# Exploring a nanobody's interface with a terminase

A glutamine on this target, a terminase from Pseudomonadota, meets two loops of the starting nanobody at once, offering hydrogen bonds and a surface to lie against. All structures and binding effects described here are computed, and none has been measured.

Target sequence: MRTMNYADWMKEGIRRFGPDQMDWRFVCPSCGHIANLQDWKDAGASSRQAAFSCVGRYLNDPVVSKNTFKNTGGPCDYAGGGLIGLNPVEIVMEGERNTRVFEFADA

Starting nanobody: QVQLVESGGALVQPGGSLRLSCAASGFTISHYDMRWYRQAPGKEREWVAGMLVFIDLTSYEDSVKGRFTISRDDARNTVYLQMNSLKPEDTAVYYCNVDSDDDYWGQGTQVTVSS

Structure prediction before any mutation:
Amino acid sequence: MRTMNYADWMKEGIRRFGPDQMDWRFVCPSCGHIANLQDWKDAGASSRQAAFSCVGRYLNDPVVSKNTFKNTGGPCDYAGGGLIGLNPVEIVMEGERNTRVFEFADA
Amino acid sequence: QVQLVESGGALVQPGGSLRLSCAASGFTISHYDMRWYRQAPGKEREWVAGMLVFIDLTSYEDSVKGRFTISRDDARNTVYLQMNSLKPEDTAVYYCNVDSDDDYWGQGTQVTVSS
Repeated sequence: MRTMNYADWMKEGIRRFGPDQMDWRFVCPSCGHIANLQDWKDAGASSRQAAFSCVGRYLNDPVVSKNTFKNTGGPCDYAGGGLIGLNPVEIVMEGERNTRVFEFADA
Repeated sequence: QVQLVESGGALVQPGGSLRLSCAASGFTISHYDMRWYRQAPGKEREWVAGMLVFIDLTSYEDSVKGRFTISRDDARNTVYLQMNSLKPEDTAVYYCNVDSDDDYWGQGTQVTVSS
């Protein structure tokens, strides 16, 4: 979809939301839910899960599955590593595996 | 106000070990990418190690991989660089850096590896 090196991705995040990464907001490609990194942390997700799978996966609320792939505003149980990979941004980092993540929300 | 203070630099023999500290104030280190750089006399400042938040990754310049370890203590708001198997080529002033919209650097701490 769209490919960015890590340095450019970091500059864009800082430009939109400032340098505190906990404020960075992302859009789930499945349900449209917007969450920041603090929301994933509060839900008990790891850093690797943030902006990779919807925050709804880590909430203890079975109703989230009704929102998956429905563009409802969520949250949902979309998984970035599943058979249906929707994550639109690929981050390239020299010497590391590329990671596909959610798009930044509007500032 | 953002402030970074490096410490722990010393004169050490080849093969020795040293732990550098970077005490941070004015921001929460676990929210920002933190990096170590070094500068040897007559050379440009070079990146050594990084602790990346979003990716949850530590990364290292090739010449220090397996010898240096970056870590942090969130309660003390401090980043560390554990340096093992030190070589004369590691002689430099070591700086920590926080990745933000302004470049913030400490004054650095001198590491000298010599017989």

Numbering runs sequentially along each chain, without an antibody scheme. The glutamine is target Gln21. It hydrogen-bonds with binder His31 and Asp33 in the CDR1 loop and with the backbone of Phe54 in CDR2, while binder Val53 rests against it. Each candidate is built on the baseline, the best design so far.

## V53T and D99N

One would expect this candidate to bind far more weakly than the starting design. Binder Val53 leans on target Gln21, while Asp99 in CDR3 only grazes target Met10 and Pro19. The swaps add a hydroxyl and remove a charge, but no reliable pose emerges to show which matters. Both are dropped.

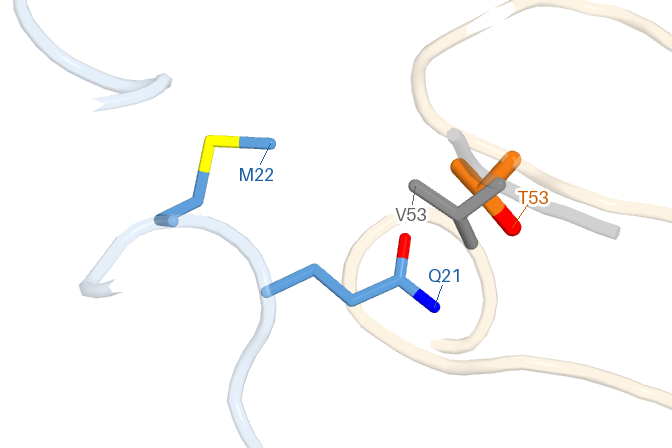
V53T beside target Gln21 and Met22, with the old side chain gray, the new one orange and target residues blue. Here and below, any dashes link polar atoms that lie close in one sampled model; a bond that most other predictions lack is treated as absent in the text.

## L57E and D101T

Here the prediction is better binding. Binder Leu57 lies against target Met93 and Glu96, whereas Glu57 forms salt bridges with target Arg48 and Arg97, which may outweigh repulsion from Glu96. Binder position 101 skims the surface either way, though its contribution cannot be separated. Both swaps enter the baseline.

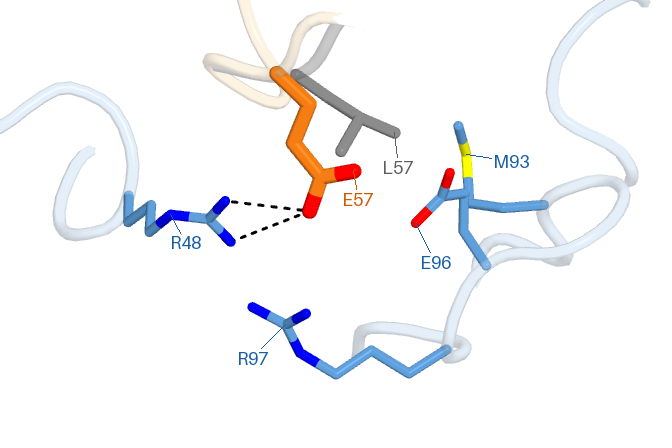
L57E among target Arg48, Met93, Glu96 and Arg97.

## V53K and T101D

In this candidate, the modelled bond with the target is far weaker than in the baseline. A long, charged lysine replaces the binder's compact valine against target Gln21, and binder position 101 regains its charge. Lysine may fit poorly, but there is no dependable pose to confirm that. The baseline stands.

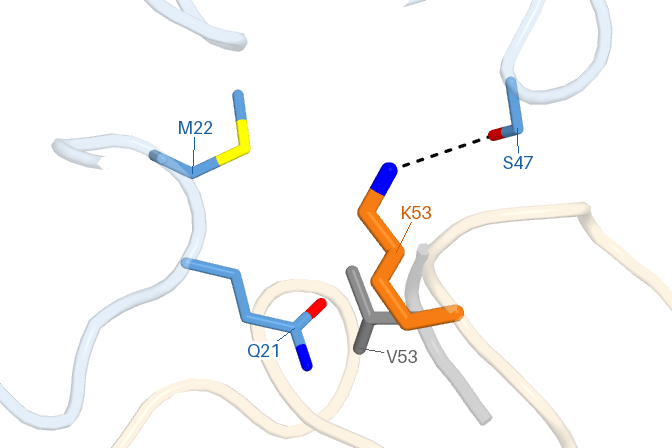
V53K near target Gln21, Met22 and Ser47.

## H31R, V53L and E57Y

With these swaps, the binder's predicted hold loosens greatly. They alter the histidine bonded to target Asp20, enlarge the valine on target Gln21 and remove the charge paired with target Arg48 and Arg97. The candidate cannot be placed with confidence, so the cause stays unresolved. None is kept.

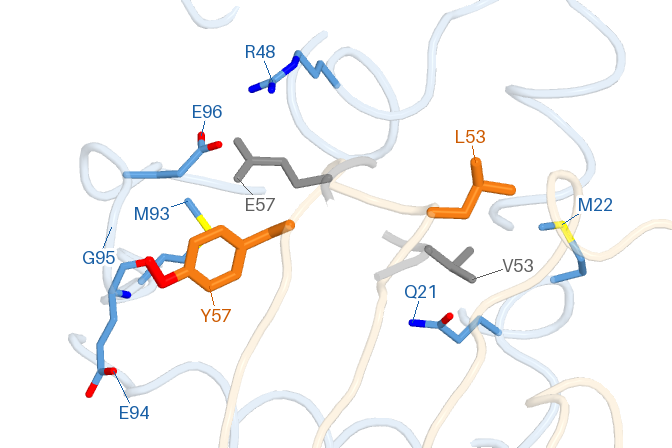
E57Y and V53L, with target residues including Gln21, Met22, Arg48 and Glu96.

## L52M and D99L

One would expect this pair to bind more tightly than the baseline. Binder Met52 keeps leucine's contact with target Tyr6 and also reaches target Met93. Binder Leu99 settles against target Met10, which aspartate only brushes. Better contact with these greasy methionines plausibly explains the gain, and both swaps carry forward.

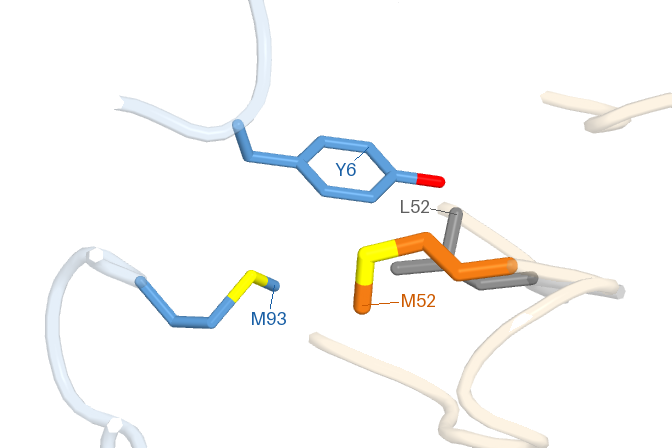
L52M beside target Tyr6 and Met93.

## S30R

The verdict on S30R is worse predicted binding. Binder Ser30 scarcely reaches target Met22, and arginine finds no lasting partner. Next door, binder His31 rearranges, gaining contact with target Pro19 but losing its hydrogen bond to Asp20 and its contact with Met22. The cost may therefore be indirect. Serine stays.

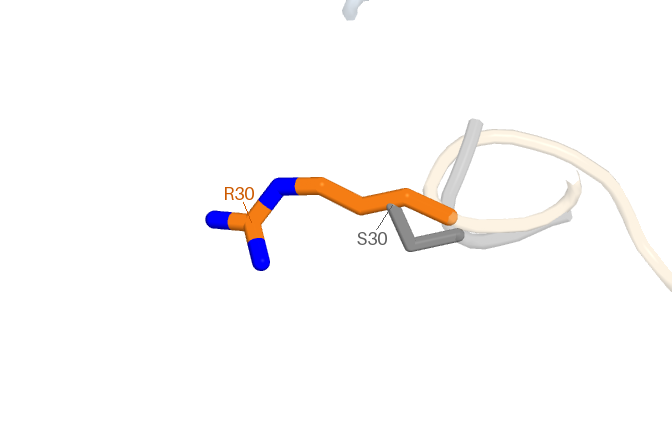
S30R, with the old binder laid onto the new pose and no target residue close enough to draw.

## L99Y and S100Y

In this candidate, computed binding is weaker than in the baseline. Binder Tyr99 touches target Ile14 in place of Met10, while binder Tyr100 makes fuller contact with target Pro19 than serine does. The new aromatic contacts may not repay the loss of leucine against methionine. Neither swap is retained.

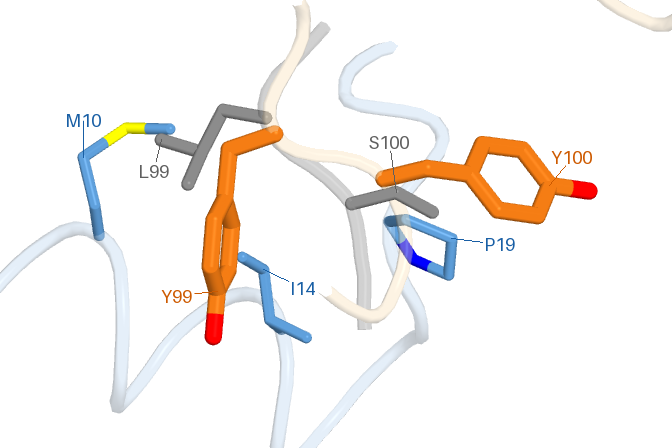
L99Y and S100Y with target Met10, Ile14 and Pro19.

## D33Y and V53S

With this pair, the modelled hold loosens sharply. Binder Tyr33 rests on target Tyr6 and Met10 but gives up aspartate's hydrogen bonds to Tyr6 and Gln21. Binder Ser53 hydrogen-bonds to target Gln21 in place of valine's packing, while binder Phe54 loses its backbone bond there. Disturbing this polar network is a plausible cause. The baseline is unchanged.

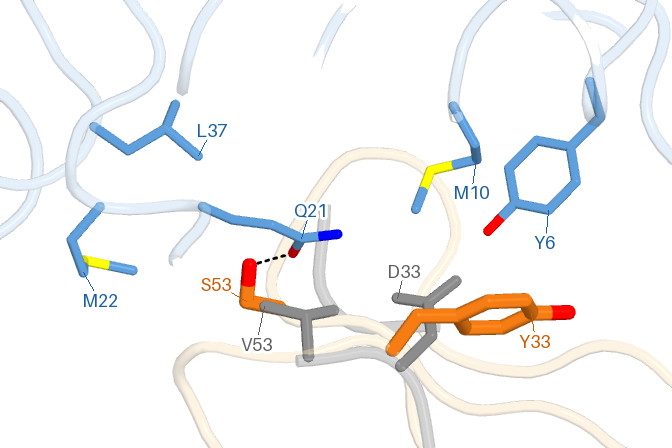
D33Y and V53S among target Tyr6, Met10, Gln21, Met22 and Leu37.

## E57R and T58D

One would expect this candidate to bind about as tightly as the baseline. Reversing the charge at binder position 57 moves its salt bridge from target Arg48 to target Glu96, though it now sits near the like charge of target Arg97. Binder Asp58, replacing a marginal threonine, takes over the bridge to Arg48. The trade appears even and is not adopted.

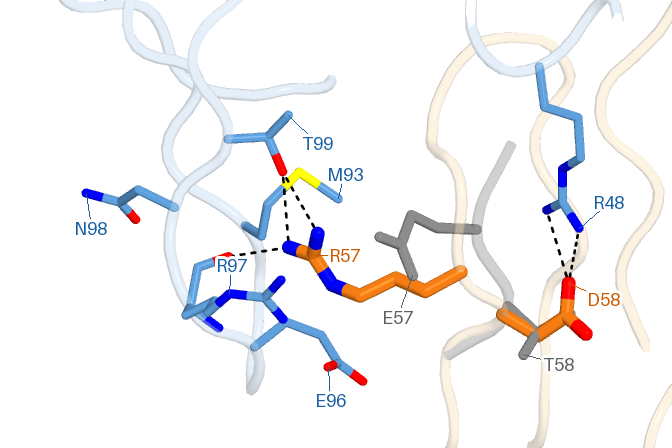
E57R and T58D near target Arg48, Glu96, Arg97 and Thr99, with the old binder laid onto the new pose.

## D33S and L99I

Here the prediction is far worse binding. Binder Ser33 still hydrogen-bonds to target Tyr6 and Gln21, and binder Ile99 still meets target Met10, so the local contacts do not explain the drop. Changes elsewhere may contribute: binder Phe54 loses its backbone bond to target Gln21, and binder Glu57 its bridge to target Arg48. Both swaps are discarded.

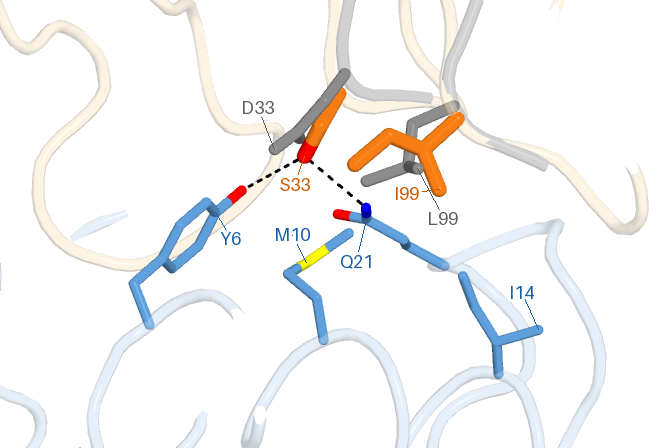
D33S and L99I with target Tyr6, Met10, Ile14 and Gln21.

## H31I and T58G

In this candidate, the expected bond is far weaker than in the baseline. Isoleucine cannot reproduce the side-chain hydrogen bond from binder His31 to target Asp20. Glycine removes a threonine that hardly meets target Glu96, and may make CDR2 floppier. Without a trustworthy pose, both explanations remain guesses. The baseline holds.

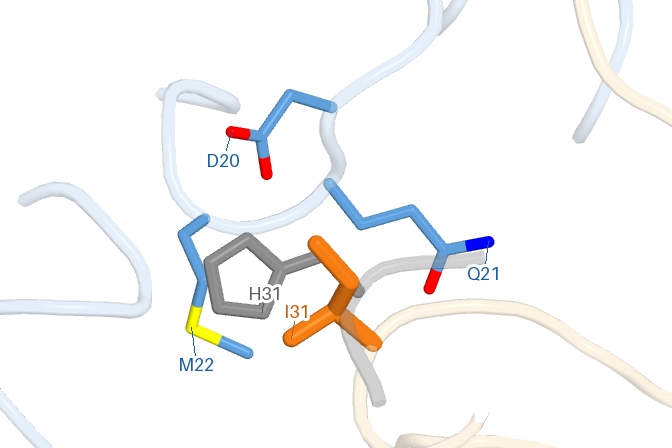
H31I beside target Asp20, Gln21 and Met22.

## H31Y and F54L

With these swaps, the predicted grip loosens greatly, and the pose shifts. Binder Tyr31 gives up histidine's bonds to target Asp20 and Gln21 and reaches target Lys41, Ala45 and Ser47. Binder Leu54 retains phenylalanine's contacts with target Trp9, Phe26 and Leu37 but lacks its backbone bond to Gln21. Those lost bonds may be costly. Neither swap is kept.

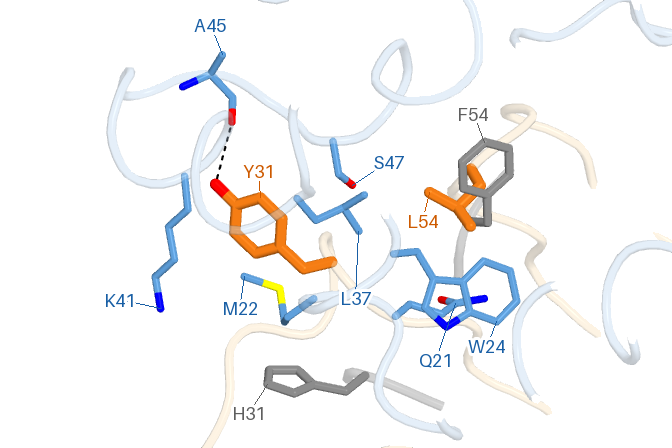
F54L and H31Y, with target residues including Gln21, Trp24, Leu37, Lys41 and Ser47.

## H31R and D56G

One would expect this pair to bind far more weakly than the baseline. Binder Arg31 preserves the backbone bond to target Gln21 and adds a salt bridge to target Asp20. Binder Gly56, however, loses aspartate's close contact with target Ser47 and the hydrogen bond to target Arg48. Suspicion falls on glycine, although it is not tested alone. Both are set aside.

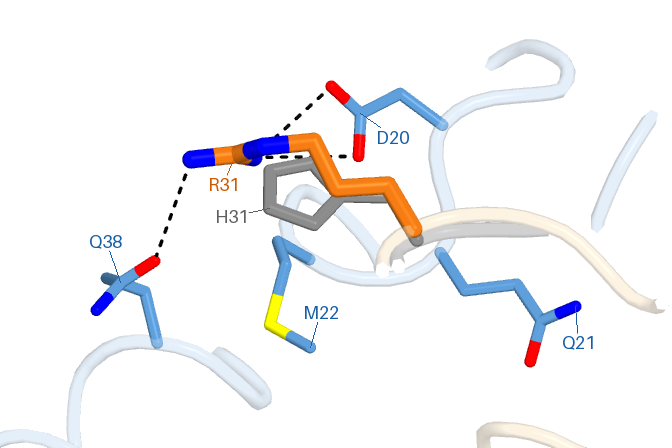
H31R with target Asp20, Gln21, Met22 and Gln38.

## F54T

The verdict on F54T is better predicted binding. Binder Thr54 gives up phenylalanine's reach to target Ala51 and Val101 but still touches target Trp9, Phe26 and Leu37. It keeps the backbone bond to target Gln21 and adds a side-chain bond there. Its methyl and hydroxyl seem to suit a greasy pocket with a polar edge. This lone swap joins the baseline.

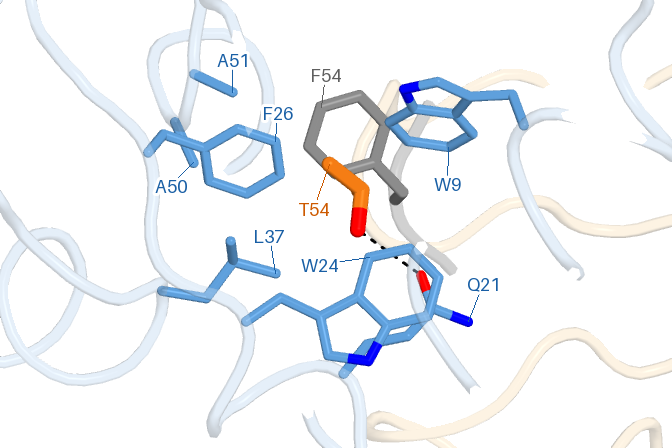
F54T among target residues including Trp9, Gln21, Phe26 and Leu37.

## H31I and E57Y

In this candidate, modelled binding is far weaker than in the baseline. The swaps remove the binder side chains that hydrogen-bond to target Asp20 and form a salt bridge with target Arg48. Losing both may be too much, but the pose is too uncertain to tell. The baseline remains.

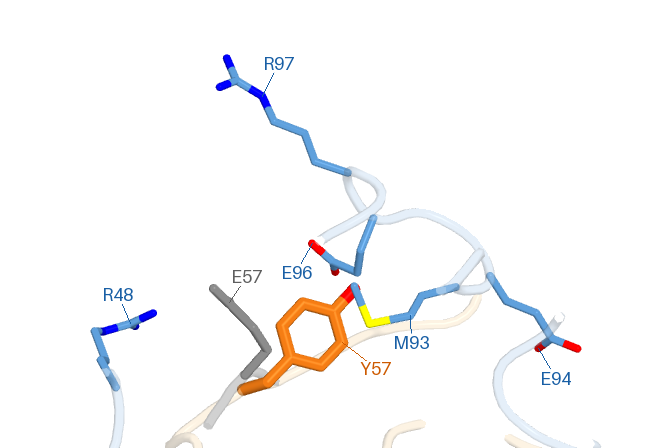
E57Y near target Arg48, Met93, Glu96 and Arg97, with the variant laid onto the earlier design's pose.

## H31R, E57L and S100M

With this trio, the computed hold tightens. Binder Arg31 turns histidine's hydrogen bond with target Asp20 into a salt bridge, and binder Met100 lies against target Pro19, which serine only skims. Binder Leu57 surrenders the bridge to target Arg48 and rests on target Glu96, which gains a hydrogen bond from binder Ser59. No single swap can claim the credit, and all three carry forward.

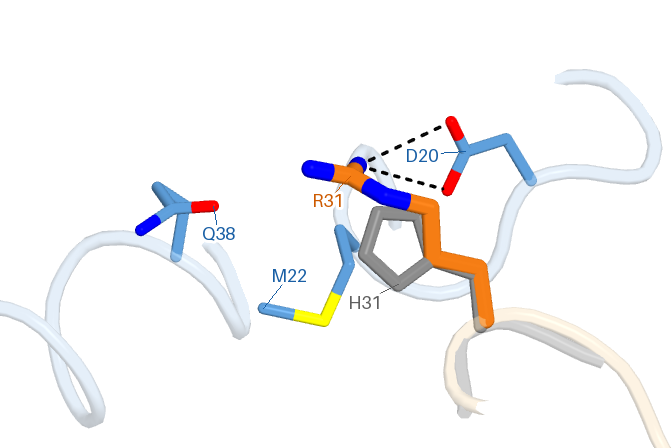
H31R beside target Asp20, Met22 and Gln38.

## Y32G and S59D

One would expect this candidate to bind far more weakly than the baseline. Glycine removes the binder ring resting on target Pro19 and Asp20, while aspartate puts a negative charge where binder Ser59 bonds to target Glu96. Lost packing and repulsion are both plausible, though no credible pose is available. Neither swap is adopted.

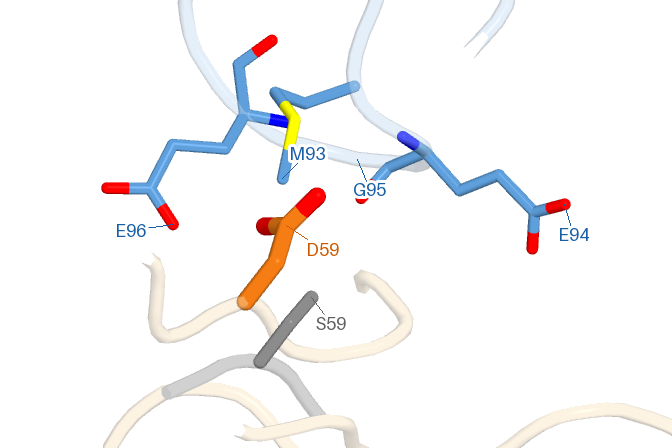
S59D near target Met93, Glu94, Gly95 and Glu96.

## The resulting design

The best design carries H31R, L52M, F54T, D99L, S100M and D101T, with binder position 57 back at leucine. It is predicted to bind far better than the start, with a confidently modelled interface.

Final nanobody: QVQLVESGGALVQPGGSLRLSCAASGFTISRYDMRWYRQAPGKEREWVAGMMVTIDLTSYEDSVKGRFTISRDDARNTVYLQMNSLKPEDTAVYYCNVLMTDDYWGQGTQVTVSS

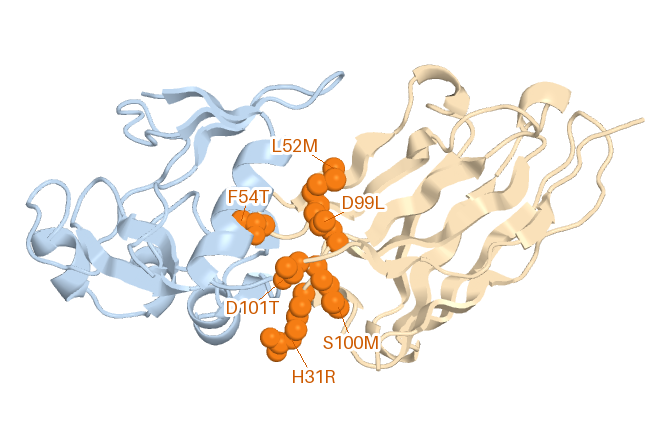
The final complex, with the target pale blue, the binder pale orange and side chains that differ from the start as orange spheres.

## What this target wants

The predictions favor a binder that surrounds target Gln21, using the backbone at position 31, aspartate at 33, valine at 53 and threonine at 54. Threonine is the only improvement isolated by a single swap, and suggests that a hydrogen bond can be worth more than bulk beside target Trp9, Phe26 and Leu37.

Around that center, they favor binder arginine or histidine at 31 to engage target Asp20, along with nonpolar contacts: binder Met52 on target Tyr6 and Met93, binder Leu99 on target Met10, and binder Tyr32 and Met100 on target Pro19. Binder Asp56 and Ser59 supply polar partners for target Ser47 and Glu96, respectively. Binder position 57 is more permissive, accepting leucine, glutamate or arginine in suitable company.

The predictions discourage arginine at binder position 30. They also discourage replacing binder Asp33 or Val53, or introducing isoleucine or tyrosine at 31, glycine at 32, 56 or 58, tyrosine at 57 or 99, or aspartate at 59. These latter warnings come from combined swaps, so each is less certain on its own.